User: The target is D,D-heptose 1,7-bisphosphate phosphatase: MADKISAVFLDRDGVVNKKIEMDYVKKWDEFEFLPDAISAIKLINDKNIPVYLITNQSGIGRGKMTQKALDIVHQKMGGALAKEGAHIDEIFVCPHAPEDNCDCRKPKPGLLLQAKEKYPEIDFKNSWFIGDSQIDVEAGKAVGCRTYLLKTSESLMKVVESLNL

The starting nanobody is: QVQLQESGGGLVQAGGSLRLSCAASGSISDDYKNGWYRQAPGKQRELLASIVNGINKRYADSVKDRFTISRDNAKNTVYLQINSLKPEDTAVYYCNSRDLYTASSNDDYWGQGTQVTVSS

The predicted pose of the binder on its target:
């Protein structure tokens, strides 16, 4: 009996889209998909595995952008995904600055726990969390996910192909 | 902004079939996830099937061999074909629509439900 993967969790910045050093993606023209990110997401979709984003967006808490601005970025990201037959099943966002001491900001697992609360069928020990930072690995390990630390030299597509999905 | 109306429920003998329809006001196209749920008396609401992009379909294990979800974009309608019905399938069936990319807590839309009753 092959292991059945329950879900794939992805960080957004540095995994789906190009990270902006020392700043935030605040509007659509600042968002750039990383190579093969759309096709990697489509591959997961085609296996009927839900894909969730788990993202810290402290630009909101620091007053550098609004939740509405983030929603517009995500709606346009969704349109680009749909053109290729891909989708993300839900996006979980922590809007807080680090100094707010919230429960949801990675490396705390609060966003993953919100996902489990909404989708009780999620089985963390049969789920992957792919992120580009140690805070992603820590958050995933705190709930018992399998974790992958994506290197800047790696394609998300090649990583997803190498996983036992 | 989206209103959903289910239809197609009713009384059916065990082993029978029904096609449930969920007509939407407003767009439910490629940016939406559509689902069918059911709730039997005294039970929690249970996700049965979902569809994204008109093509990515998922089913609960309990129904995957008997139920089929589909979407007709031209009619703005989502269907659930429910076959080989059992008395245990008796419930109110609800459709759901959700904008995939909005973080708002009010982004889920629900219909009023349609009763399915399966006689033994």
């Amino acid at each position: 009996m092959a292991d059945k993967i329950s879900a794939v969790f992805l960080d957004r910045d540095g995994v789906v889209n190009k990270k902006i050093e020392m700043d935030y993606v605040k509007k659509w023209d600042e968002f750039e998909f990383l190579p093969d990110a759309i096709s990697a997401i489509k591959l997961i979709n085609d296996k009927n595995i839900p894909v969730y984003l788990i993202t810290n967006q402290s630009g909101i808490g620091r007053g550098k952008m609004t939740q509405k601005a983030l929603d517009i970025v995500h709606q346009k990201m969704g349109g680009a995904l749909a053109k290729e037959g891909a989708h993300i099943d839900e996006i979980f966002v922590c809007p807080h600055a680090p100094e707010d001491n919230c429960d949801c900001r990675k490396p705390k697992p609060g966003l993953l726990l919100q996902a489990k609360e909404k989708y009780p069928e999620i089985d963390f020990k049969n789920s992957w969390f792919i992120g580009d930072s140690q805070i992603d690995v820590e958050a995933g390990k705190a709930v018992g996910c399998r974790t992958y630390l994506l290197k800047t030299s790696e394609s998300l597509m090649k990583v997803v192909e190498s996983l036992n999905l | 902004q989206v209103q959903l109306q289910e239809s197609g429920g009713g009384l059916v003998q065990a082993g029978g079939s029904l096609r449930l329809s969920c007509a939407a006001s407003g767009s439910i196209s490629d940016d939406y996830k559509n689902g069918w749920y059911r709730q039997a008396p005294g039970k929690q609401r249970e996700l049965l099937a979902s569809i994204v992009n008109g093509i990515n379909k998922r089913y609960a294990d309990s129904v995957k061999d008997r139920f089929t979800i589909s979407r007709d974009n031209a009619k703005n309608t989502v269907y659930l074909q429910i076959n080989s019905l059992k008395p245990e399938d008796t419930a109110v069936y609800y459709c759901n629509s959700r904008d995939l990319y909005t973080a708002s807590s009010n982004d889920d839309y629900w219909g009023q439900g349609t009763q399915v009753t399966v006689s033994s």

Where do they meet?

Expert: The nanobody's CDR loops cover a target helix around D71 to A82, the following loop and strand through I91, and a neighboring loop at N48 to P50. Numbering is sequential along each chain, with no antibody scheme. All structures and effects on binding here are predictions, not measurements.

User: What does V to L at binder position 52 do?

Expert: It is predicted to impair binding relative to the start, our reference until something outscores it. V52 in CDR2 rests against target H87. Leucine leaves no reliable pose, perhaps because it needs more room.

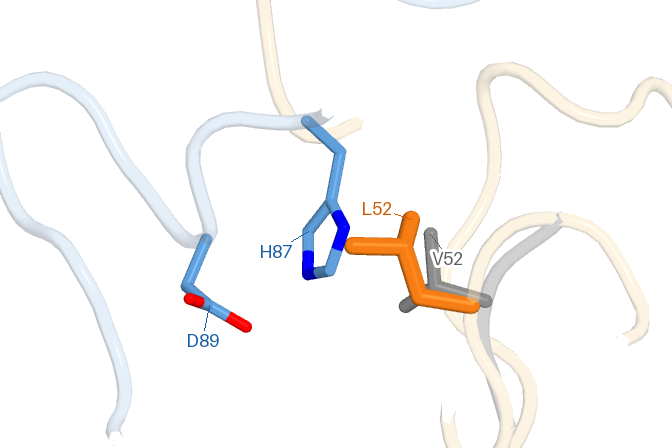
V to L at 52 on the earlier pose, with the old side chain gray, the new orange, and target H87 and D89 blue. In every panel, a dashed line is a polar contact in that particular model; only those that persist from model to model count as bonds in the text.

User: And K to Q at position 33?

Expert: That is a predicted loss. K33 in CDR1 forms a salt bridge with target D89, which neutral glutamine cannot replace, and the binder's placement becomes uncertain.

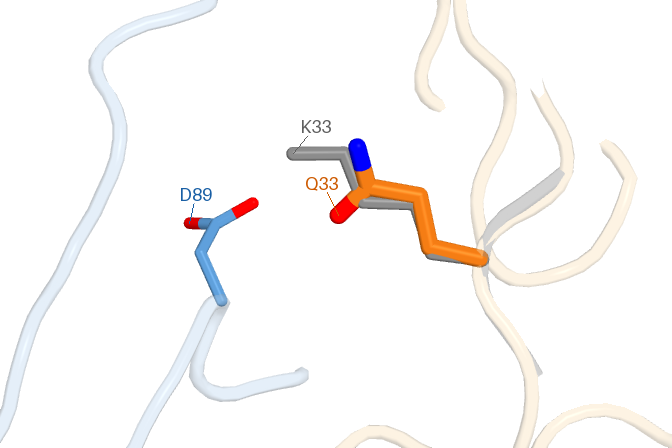
K to Q at 33 on the earlier pose, beside target D89.

User: What about R to V at position 98?

Expert: It scores below the reference. R98 in CDR3 pairs with target E90 and hydrogen-bonds to the D89 backbone. Valine gives no dependable pose; losing those bonds probably outweighs relieving any repulsion from nearby target K118.

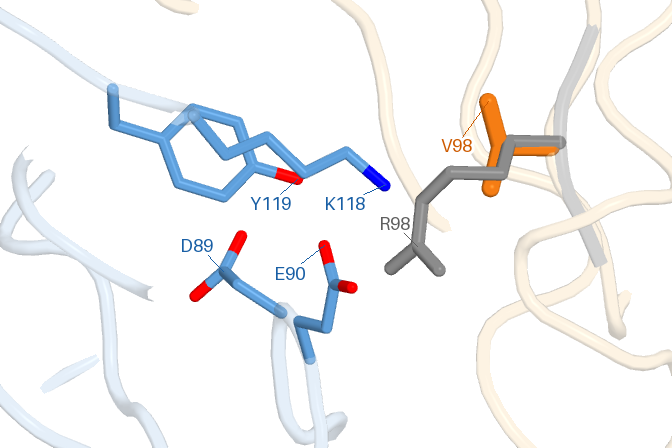
R to V at 98 on the earlier pose, with target D89, E90 and K118.

User: R to Y at position 58?

Expert: The calculation disfavors it. R58 in CDR2 lies against target N48 and P50, hydrogen-bonds to the I49 backbone and forms a salt bridge with D89. With tyrosine the pose is unresolved, plausibly for want of that charge.

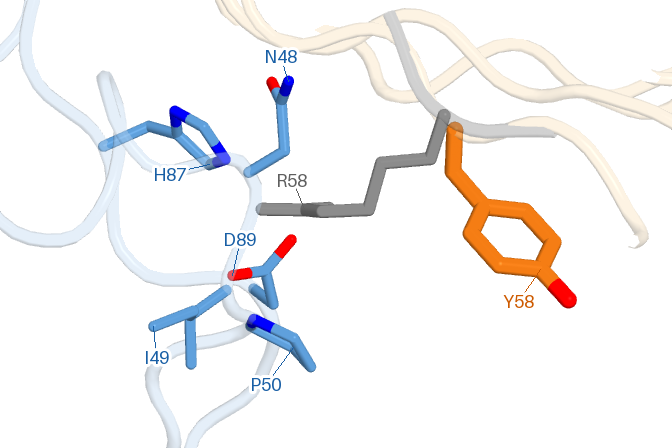
R to Y at 58 on the earlier pose, with target N48, P50 and D89.

User: How does I to K at position 55 fare?

Expert: It brings a predicted gain and becomes the reference. I55 in CDR2 has no consistent partner, whereas lysine sits near the similarly charged target K42, and binder N53 loses its hydrogen bond to the target A86 backbone. These contacts do not explain the gain.

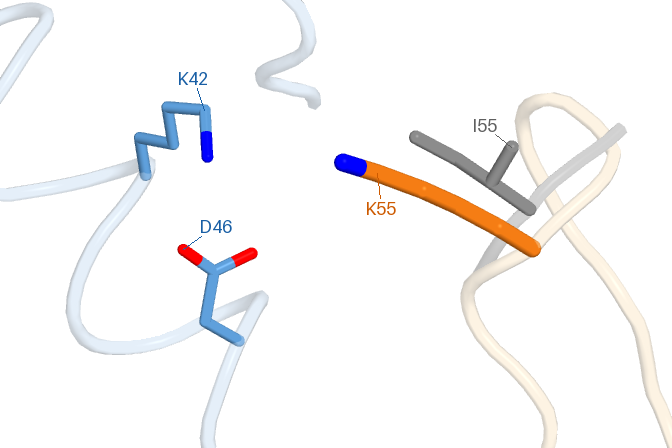
I to K at 55, with target K42 and D46.

User: What about V to H at position 52?

Expert: This is a large predicted loss. Valine's fit against target H87 gives way to an uncertain pose. Histidine and leucine are both bigger than valine, suggesting limited space, and histidine adds polarity.

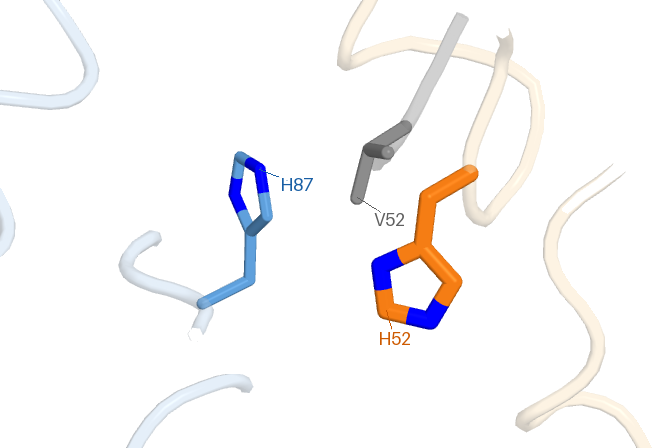
V to H at 52, beside target H87.

User: And T to S at position 102?

Expert: It scores about level with the reference, so threonine stays. T102 in CDR3 only grazes target D71 and Q75, and serine still grazes D71. The missing methyl group seems to matter little.

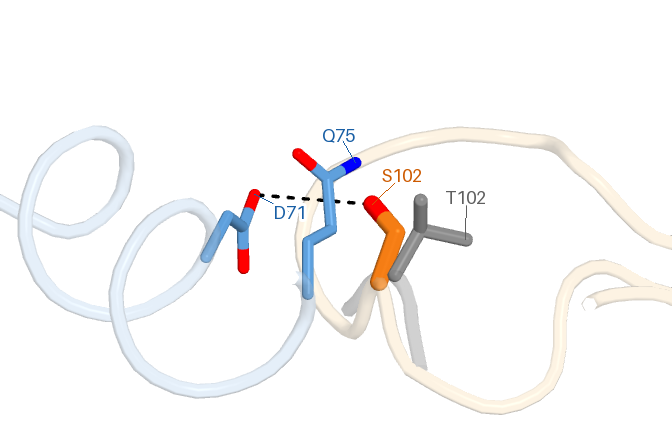
T to S at 102, with target D71 and Q75.

User: L to R at position 100?

Expert: Predicted binding is essentially unchanged, and leucine stays. Both residues lie against target D89, and arginine adds hydrogen bonds to the target backbone at I88 and I91. Losses elsewhere may offset these: binder R98 gives up its bond to the D89 backbone, and binder Y101 its contact with target M77.

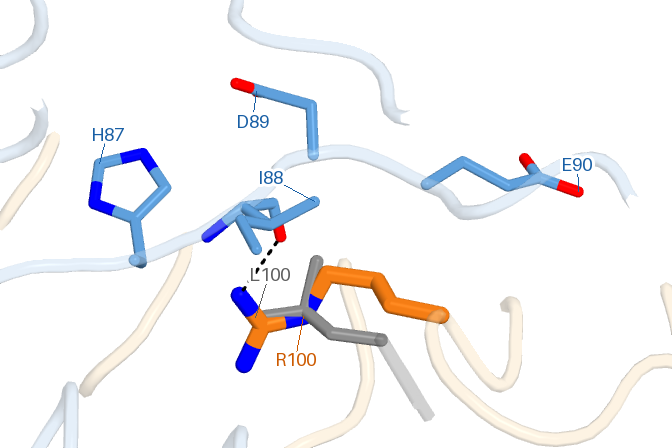
L to R at 100, with target H87, I88 and D89.

User: Suppose a design combines N to G at position 53, N to R at 56, K to G at 57 and Y to W at 101?

Expert: It scores far below the reference, with no trustworthy pose. In the reference, binder Y101 nestles among target H74, Q75, M77, G78, L81 and I88, binder N56 leans on target H87, and N53 and K57 make only glancing contact. Crowding at 101 is plausible, but this design cannot separate the changes.

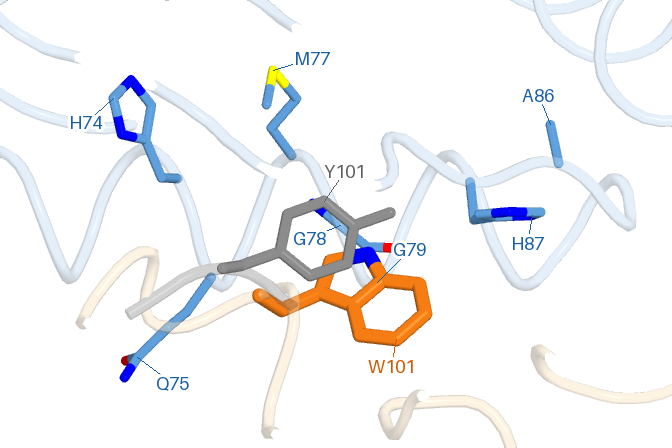
Y to W at 101 on the earlier pose, with target H74, M77 and G78.

User: What does Y to D at position 101 do?

Expert: It is predicted to impair binding severely, and the binder has no clear placement. Tyrosine lays its ring against the target helix and hydrogen-bonds to the I88 backbone. Short, charged aspartate is poorly suited to either job.

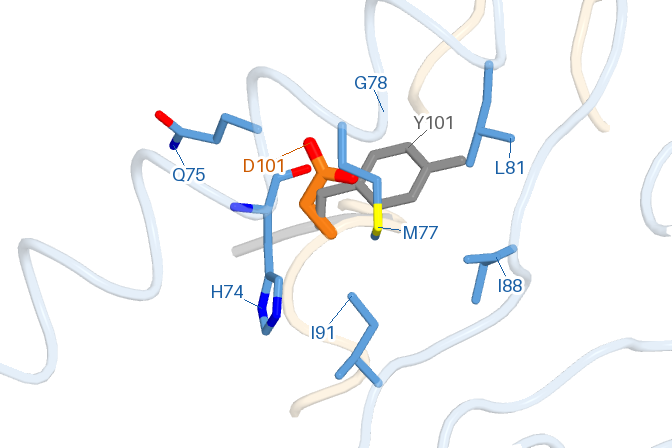
Y to D at 101 on the earlier pose, with target H74, L81 and I88.

User: How about D to I at position 31, N to G at 56, R to E at 58 and T to V at 102?

Expert: The calculation strongly disfavors the set and finds no convincing pose. Binder D31 and T102 only brush the target helix, but N56 meets target H87 and R58 pairs with target D89. Glutamate could turn that attraction into repulsion, though its share is not isolated.

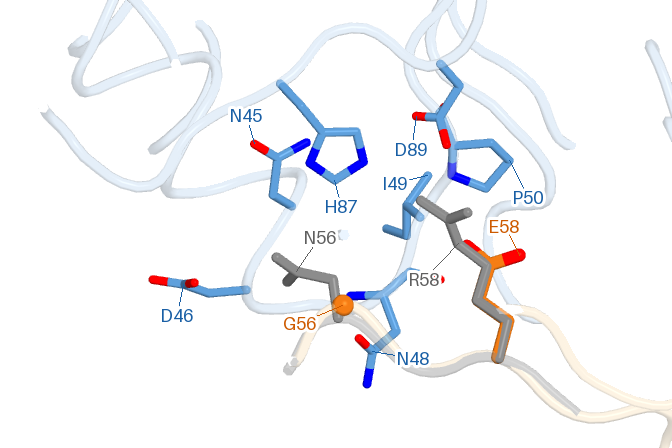
R to E at 58 and N to G at 56 on the earlier pose, with target N48, H87 and D89.

User: And Y to W at position 101 alone?

Expert: A large predicted loss follows, so this change is damaging without its earlier companions. No firm pose emerges. Tryptophan is probably too bulky for tyrosine's place against the helix, and it lacks the hydroxyl that likely bonds to target I88.

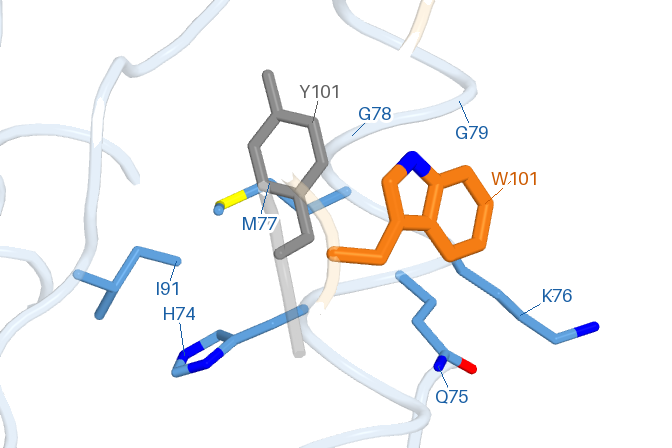
Y to W at 101 on the earlier pose, with target H74, G78 and I91.

User: D to L at position 31?

Expert: It is predicted to improve binding greatly, and joins K55 in the reference. D31 in CDR1 skims target G78 and G79, while leucine settles onto G78. Glycine leaves the helix surface open, which likely suits a nonpolar side chain better than a charge. Binder N53 also regains its bond to target A86, although R58 loses contact with target P50.

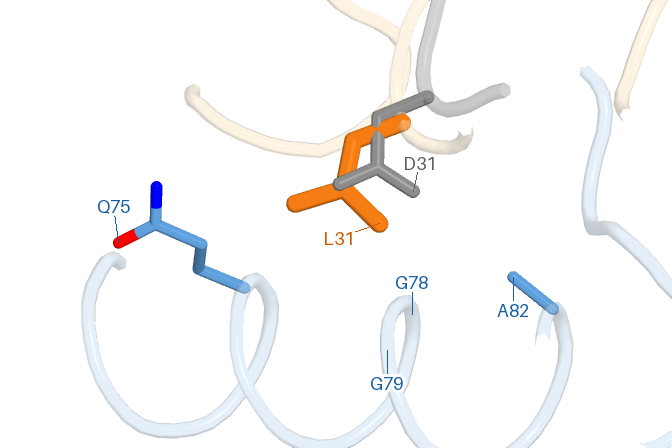
D to L at 31, with target Q75, G78 and G79.

User: What of V to A at position 52, K to Y at 57, R to Q at 58 and L to V at 100?

Expert: Together they score far below the reference. Alanine still meets target H87, and tyrosine, like lysine, just brushes target N48. Glutamine loses the salt bridge to target D89, valine keeps D89 but loses H87, and binder R98 loses its bond to the D89 backbone. The missing charge fits the other losses at 58, but no single change can be blamed.

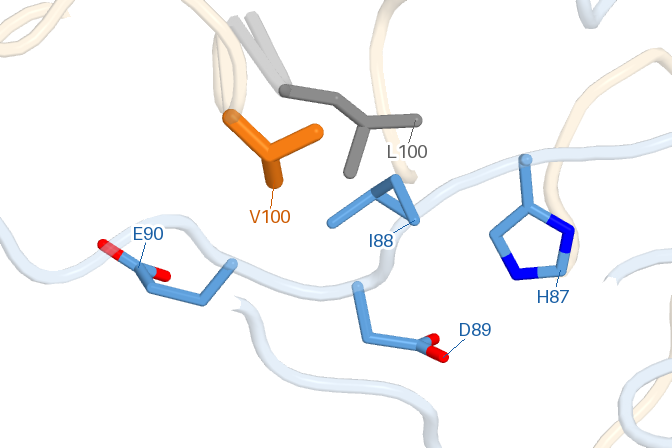
L to V at 100, with target H87 and D89.

User: And K to L at position 57, D to N at 99, T to I at 102 and S to R at 104?

Expert: This design is favored by the calculation and becomes the reference. Contacts gather on target Q75: N99 hydrogen-bonds to it where aspartate has no regular partner, I102 rests on it where threonine meets target D71, and Y101 picks it up too. R104 gives up serine's hydrogen bonds to D71, while position 57 still only skims target N48. The Q75 contacts may explain the gain, but the credit belongs to the set.

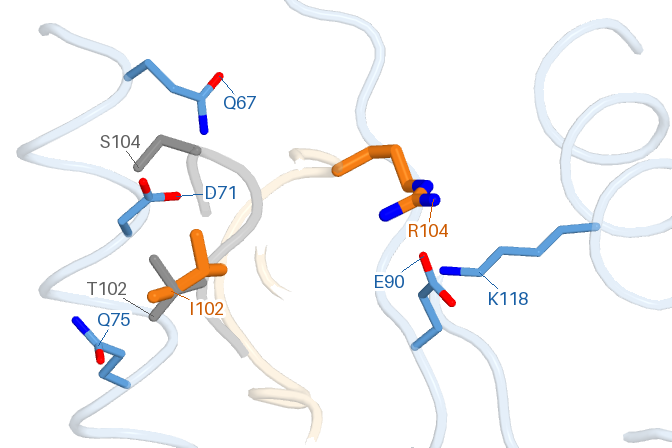
T to I at 102 and S to R at 104, with target Q67, D71 and Q75.

User: Which design is best overall?

Expert: The one carrying L31, K55, L57, N99, I102 and R104. It scores far above the start, with moderate confidence in its predicted interface.

Its sequence is: QVQLQESGGGLVQAGGSLRLSCAASGSISDLYKNGWYRQAPGKQRELLASIVNGKNLRYADSVKDRFTISRDNAKNTVYLQINSLKPEDTAVYYCNSRNLYIARSNDDYWGQGTQVTVSS

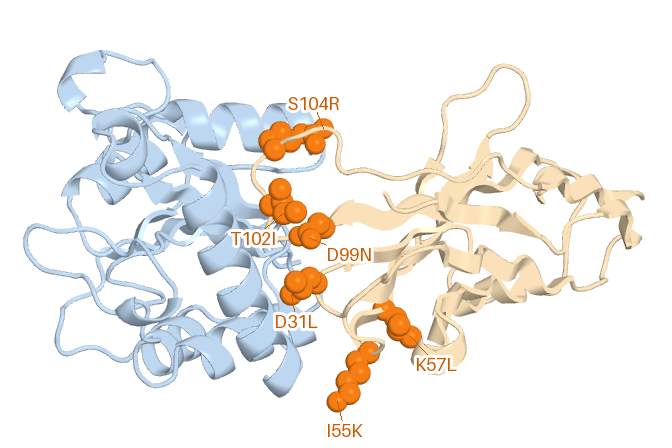
The whole final complex, with the target pale blue, the binder pale orange and the changed side chains as orange spheres.

User: What does this target want from a binder?

Expert: The predictions favor tyrosine at binder position 101, spanning the target helix and the I88 backbone, and arginines at 58 and 98 facing acidic target D89 and E90. Lysine is preferred over glutamine at 33, although its salt bridge is not among the final contacts. Compact V52 suits target H87, with N56 and L100 alongside, and position 100 also tolerates arginine.

Along the helix, they favor nonpolar leucine at 31 over target G78 and, as part of a combined change, N99 and I102 around target Q75. K55 is favored without an evident structural reason. They argue against enlarging 52, removing the positive charge at 33, 58 or 98, and putting aspartate or tryptophan at 101.